Shaping a nanobody interface against a glutathione S-transferase C-terminal domain

The starting design is a 125-residue nanobody that sits on a mostly helical surface of its target, a glutathione S-transferase C-terminal domain-containing protein from Sphingosinicellaceae. Every structure and binding outcome here comes from computation, not experiment.

Target: MNTRRQYPGFALAADARADVRRVEALWEEGLARFGGPWLAGPDWGAADIMFTPVASRFTTYDVALSPAAEGLRQRLMAHPFMAEWCAAAETEGHVLARYER

Starting design: DVQLVESGGGLVNPGGSLRLSCAASGRTFDILLSGWFRQAPGKEREFVVAILSSGSTFDAVSLEGRFTISRDNAKNTVYLQINSLRPEDTAVYYCASLPVDLDDDDRILDYDLYWGQGTLVTVSS

Here is the predicted structure of the unmutated complex.
Amino acid sequence: MNTRRQYPGFALAADARADVRRVEALWEEGLARFGGPWLAGPDWGAADIMFTPVASRFTTYDVALSPAAEGLRQRLMAHPFMAEWCAAAETEGHVLARYER
Amino acid sequence: DVQLVESGGGLVNPGGSLRLSCAASGRTFDILLSGWFRQAPGKEREFVVAILSSGSTFDAVSLEGRFTISRDNAKNTVYLQINSLRPEDTAVYYCASLPVDLDDDDRILDYDLYWGQGTLVTVSS
């Protein structure tokens, strides 16, 4: 049992929660207006790149999102760019925030 | 309507430092996310670093922490500090922003980024 790990359920500060709500609303609006699967429509673009690190942080802290925003988070985390973003030795830490068995 | 103007580019020696600025003007909406991209001659534009309105920062892993973004909300200005400059950092640096108004979701701007004109950084070899 690895009880020394940091828990992903750590409570977010008020400023961080406000950022989560703002990003969530933006993702919902872009997906609704442009039809997905990416923020500007069918093609991966600069906005998606800029939000990939945000999606990684949402994953690390197990942030609750609406269904549409959660879908985008998962697509961003699955994109090959995400592997490049997390190429450091800490890749296991980011993936670990997903589940503990 | 948002206009972004970069400044601070120039010729520098290897190992040197530069600070780029990106001033936003004319906007009536909050800017949630700002960032820097760069485009070297003959290459695709690539991501460098981003910052949220809260101050949280996100940089490309390949840049090894040499690039630091910051912002001054009172001046609507985003900065890029570039340290330990190398010849491969030679590029046109572009500021990009995603201004949004979360109080009026039906009036959100395009979800394409607003771009500045670019500022050239040349690192002598």

Numbering runs sequentially along each chain, not by an antibody scheme. Binder L33, F37, L98 and L113 gather around target M50 and F51, while binder F47 and V61 meet target W85. In CDR2, S53 and S54 hydrogen-bond to target R22 and D19, respectively. In CDR3, V100, I108 and Y111 lie along the target helix from L26 to F34. This is the first working design.

Trial 1. L52→K/L98→I replaces two binder leucines, the first resting on target D19 and the second on L26 and F51. The variant is predicted to bind far worse, and no reliable pose emerges. Lysine might seem to suit D19, but proximity does not guarantee a salt bridge, and either edit could be responsible.

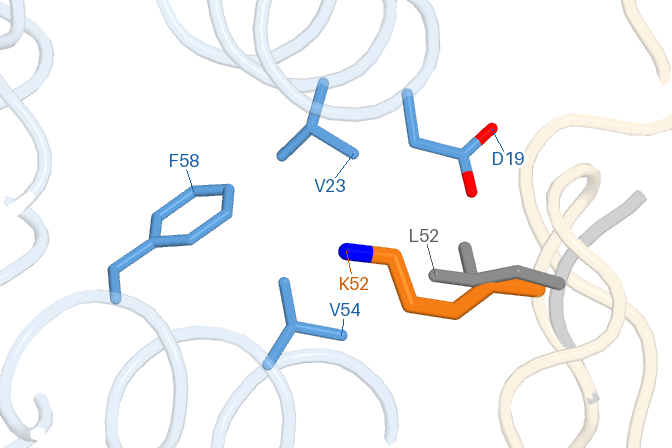
L52→K overlaid on the earlier pose near target D19, V23 and V54, with the old side chain gray, the new one orange and target residues blue. Throughout, dashed lines are the polar contacts of just the one model drawn; the text follows the consensus of the predictions, so the two can differ.

Trial 2. L32→Y/D59→T changes a leucine against target R22 and an aspartate grazing W85. Versus the working design, this is expected to be about as good a binder, and it is not kept. Y32 reaches target R22, V23, L26 and F51, but the pose shifts: binder Y111 leaves target L26, and binder R107 approaches the similarly charged target R33. Gains and losses may cancel.

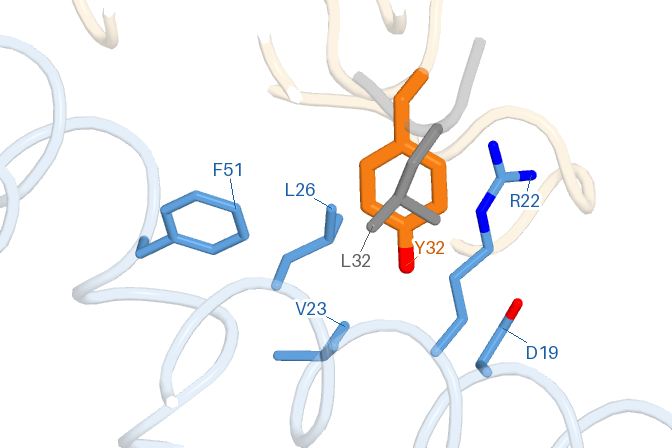
L32→Y beside target R22, V23, L26 and F51.

Trial 3. L109→I/Y111→W alters a leucine with no lasting contact and a tyrosine on target L26, G30 and F34. Our model suggests that the pair enhances recognition, and both edits are kept. W111 touches target L26, F34, L39, A40, A47 and F51 and hydrogen-bonds to the L39 backbone. I109 stays unengaged, so the larger ring filling a nonpolar hollow is a plausible, though not isolated, cause.

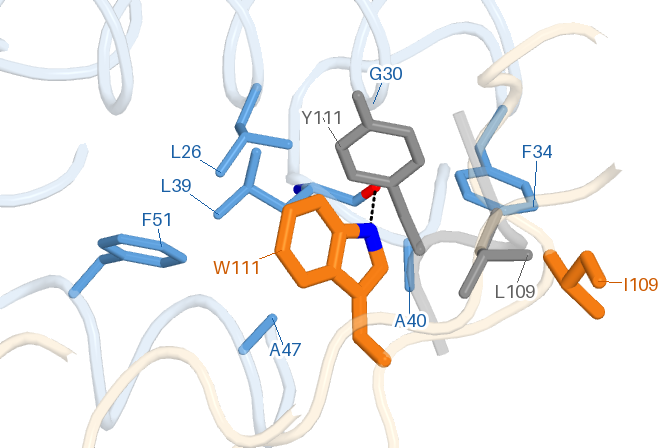
Y111→W/L109→I with target L26, F34, L39, A47 and F51.

Trial 4. S56→T/R107→G changes a serine without a steady partner and an arginine lying against target E29. The predicted hold is looser than the working design's. The pose is uncertain, but glycine may sacrifice a useful contact and make CDR3 more flexible.

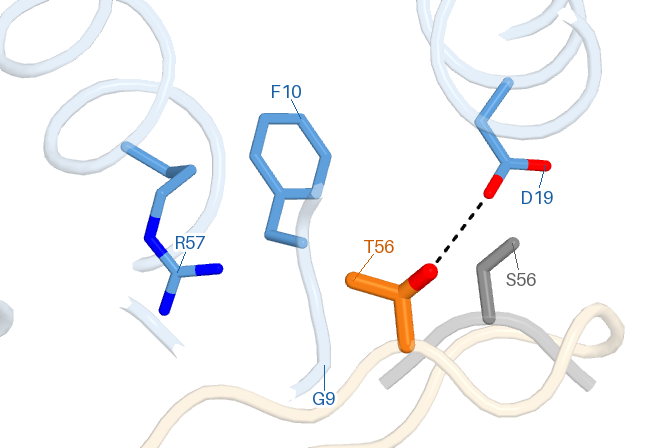
S56→T near target F10, D19 and R57.

Trial 5. The edits are L33→P/I108→L. L33 covers target M50 and F51, while I108 touches target L26 and E29 and makes a backbone hydrogen bond to R33. The computed verdict is strongly unfavorable, with no dependable pose. Proline may distort CDR1 at a central contact, although the leucine could also contribute.

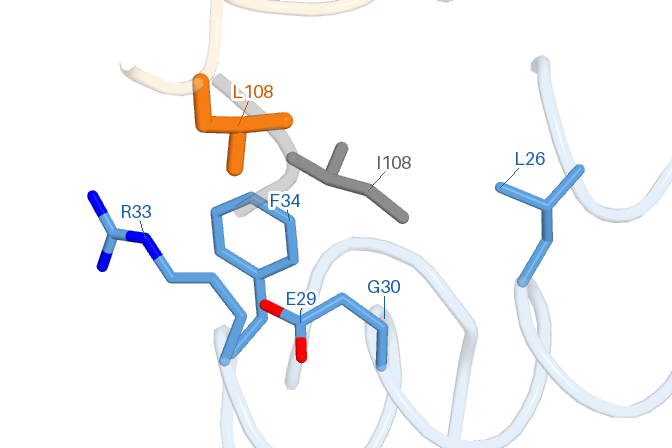
I108→L overlaid on the earlier pose near target L26, E29 and R33.

Trial 6. D106→E/I108→S lengthens an aspartate that brushes target E29 and shrinks the isoleucine on L26 and E29. In short, predicted binding is worse. E106 makes a backbone hydrogen bond to target R33 and binder I109 reaches target E29, but S108 only grazes R33. These gains apparently cannot repay the lost nonpolar packing.

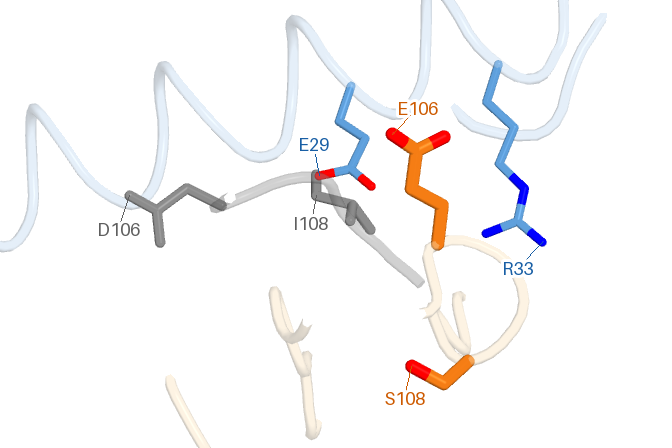
I108→S/D106→E near target E29 and R33, with the old binder overlaid on the new pose.

Trial 7. L32→Y/S54→T replaces a leucine, now against target L26 and F51, and the serine bonded to D19. The variant is predicted to bind worse. Y32 adds target R22 and V23, T54 keeps the hydrogen bond and leans on D19, and the pose shifts. The added contacts do not explain the decline.

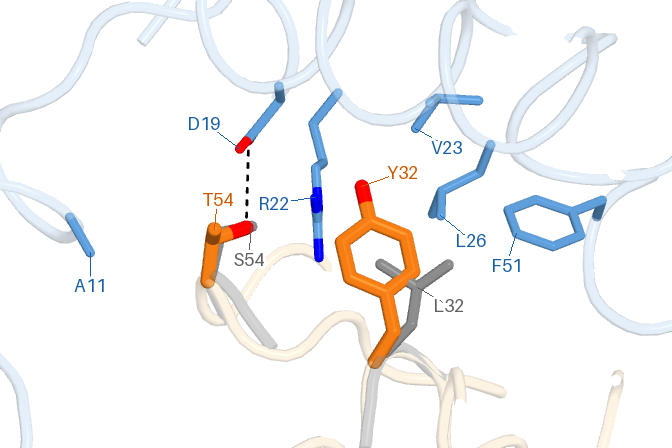
L32→Y/S54→T near target D19, R22, L26 and F51, with the old binder overlaid on the new pose.

Trial 8. D106→R/D110→I removes two aspartates, the first skimming target E29 and the second lacking a regular partner. Versus the working design, this is expected to be the weaker binder. No convincing pose forms, and the sparse original contacts offer no explanation.

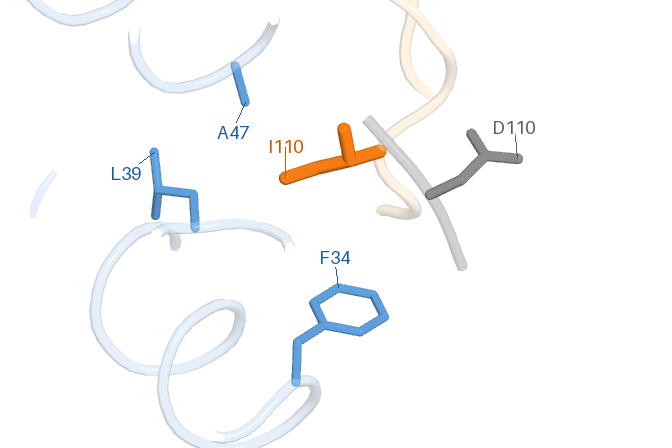
D110→I overlaid on the earlier pose near target F34, L39 and A47.

Trial 9. L32→Y/R107→Q changes the leucine on target L26 and F51 and the arginine on E29. Our model suggests that the pair hinders recognition, and it cannot place the binder securely. Losing a positive charge beside a glutamate may matter, as may the tyrosine's bulk.

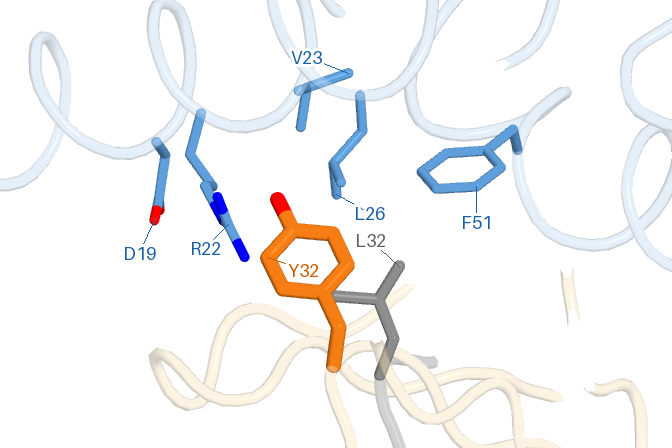
L32→Y among target R22, V23, L26 and F51.

Trial 10. S53→W/R107→D replaces a serine that now only skims target R22, along with the arginine on E29. Judged against the working design, the modelled hold is looser. W53 spreads over target D19, R22 and V23, the pose moves, and D107 sits near the negative target E29. Repulsion or the displacement may outweigh the added packing.

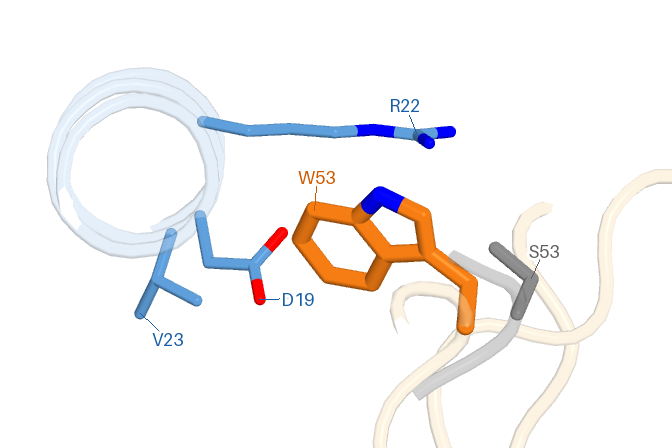
S53→W beside target D19, R22 and V23.

Trial 11. L32→I/L33→F reshapes adjacent leucines that together cover target L26, M50 and F51. The predicted verdict is unfavorable, and the pose is unresolved. Both replacements are hydrophobic, which suggests that shape matters as well on this patch.

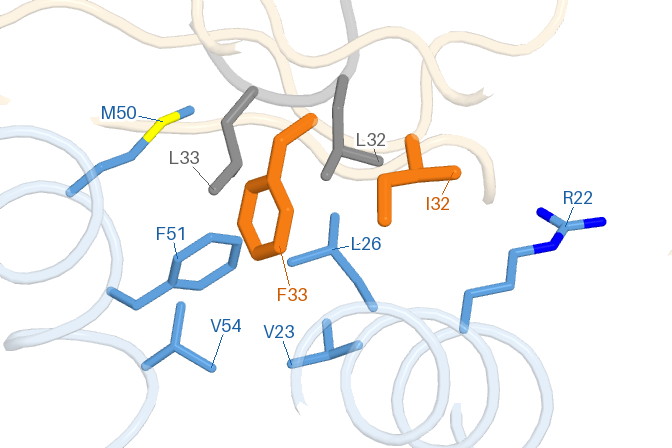
L33→F/L32→I with target L26, M50 and F51.

Trial 12. V100→R/D106→L changes residues that lightly touch target L26 and E29, respectively. The short version is much worse predicted binding. No trustworthy pose results. A long, charged arginine may fit poorly beside target L26, though the lost aspartate could also count.

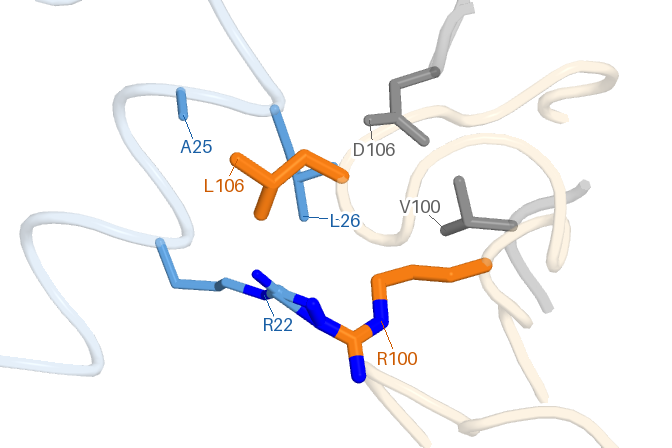
V100→R/D106→L near target R22, A25 and L26.

Trial 13. D106→P/L113→F alters the aspartate near target E29 and a leucine against A46 and M50. The variant is expected to bind far worse and finds no settled placement. Proline could constrain CDR3 awkwardly, or phenylalanine could crowd the target helix.

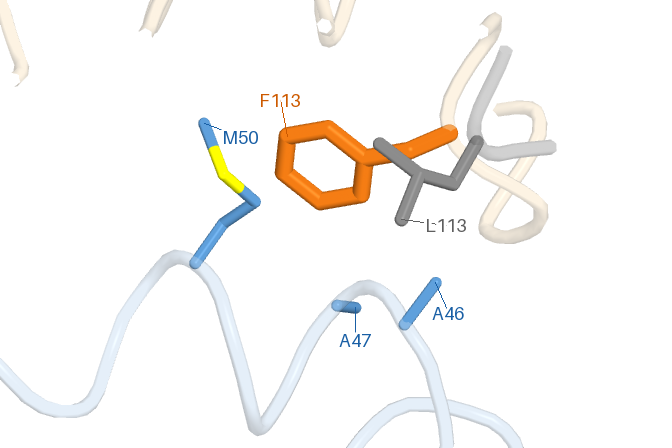
L113→F beside target A46, A47 and M50.

Trial 14. S56→F/W111→F replaces an unengaged serine and the tryptophan nestled among target L26, L39, A47 and their neighbors. Versus the working design, this is predicted to be a much weaker binder, with no clear pose. Phenylalanine is smaller than tryptophan and lacks its ring hydrogen-bond donor, a plausible cost, although new bulk at position 56 may also interfere.

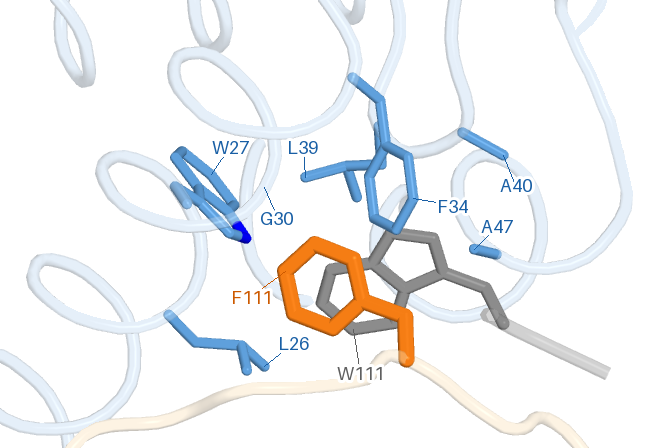
W111→F among target L26, F34, L39 and A47.

Trial 15. L33→F/I108→R enlarges the leucine on target M50 and F51 and the isoleucine on L26 and E29. Our model suggests that this greatly hinders recognition, leaving the new contacts undetermined. Arginine could in principle pair with target E29, but both sites may prefer compact aliphatic side chains.

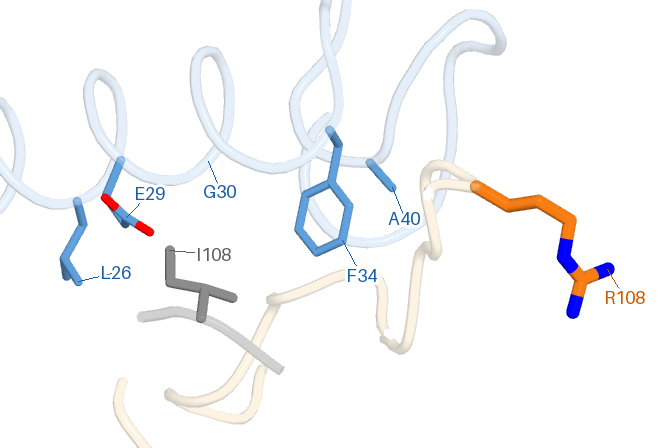
I108→R overlaid on the earlier pose near target L26, E29 and F34.

Trial 16. L98→I/I108→V changes a leucine touching target F51 and the same isoleucine on L26 and E29. The predicted hold is firmer, and both edits enter the working design. I98 meets target A47, M50 and F51, while V108 meets target A25, L26 and E29. Binder F47 gains target I49 and binder W111 gains target E29, though binder L113 leaves target M50. Small shape changes seem to improve the fit. L98→I also appears in trial 1, so its context evidently matters.

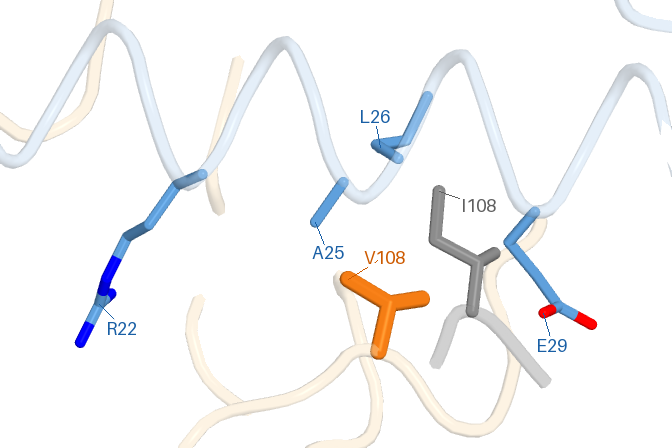
I108→V near target A25, L26 and E29, with the old binder overlaid on the new pose.

Trial 17. A50→G/D110→R replaces an alanine grazing target M50 and an aspartate that now forms a salt bridge with target R33. The computed verdict is strongly favorable, and both edits are kept. G50 has no lasting contact, and R110 lies against target R33 despite their like charges. Binder F47 loses target F81, and binder I98 loses target A47. These contacts do not explain the gain. Arginines can stack and glycine may make room, but both ideas are conjecture.

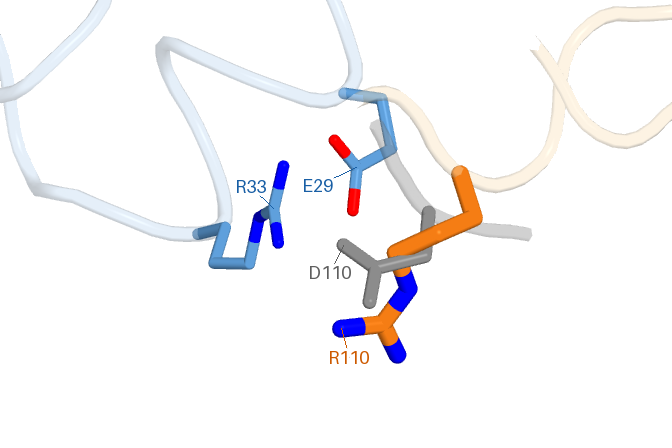
D110→R beside target E29 and R33.

The best design carries A50→G/L98→I/I108→V/L109→I/D110→R/Y111→W. It is predicted to bind far better than the start, with a confidently modelled interface.

Final design: DVQLVESGGGLVNPGGSLRLSCAASGRTFDILLSGWFRQAPGKEREFVVGILSSGSTFDAVSLEGRFTISRDNAKNTVYLQINSLRPEDTAVYYCASIPVDLDDDDRVIRWDLYWGQGTLVTVSS

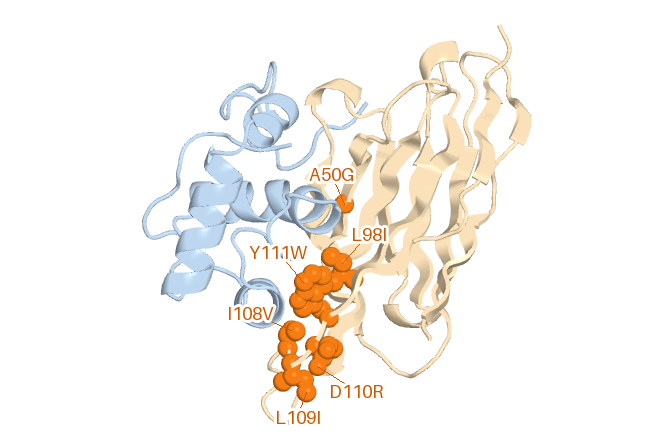
The final complex, with the target pale blue, the binder pale orange and side chains that differ from the start as orange spheres.

The predictions favor a closely fitted hydrophobic center: binder L33, F37, F47 and I98 over target I49, M50 and F51, with binder L32 and V108 near target L26 and binder L113 on target A46. They favor tryptophan at binder position 111, spanning target L26, L39 and A47, and retain binder F58 against target P53, V54 and R57. Polar partners line the rim. Binder S53 and S54 hydrogen-bond to target D19, while binder D106, R107 and D112 form salt bridges with target R22, E28 and R33, respectively. Binder G50 and R110 are favored as a pair.

Because every trial pairs two edits, the cautions are tentative. The predictions lean against proline or phenylalanine at binder position 33, phenylalanine at 111 or 113, polar or charged residues at 108, positive charge at 52 or 100, and replacing D106 or R107. Larger rings at 32 and 53 add contacts without improving predicted binding in any pairing tried.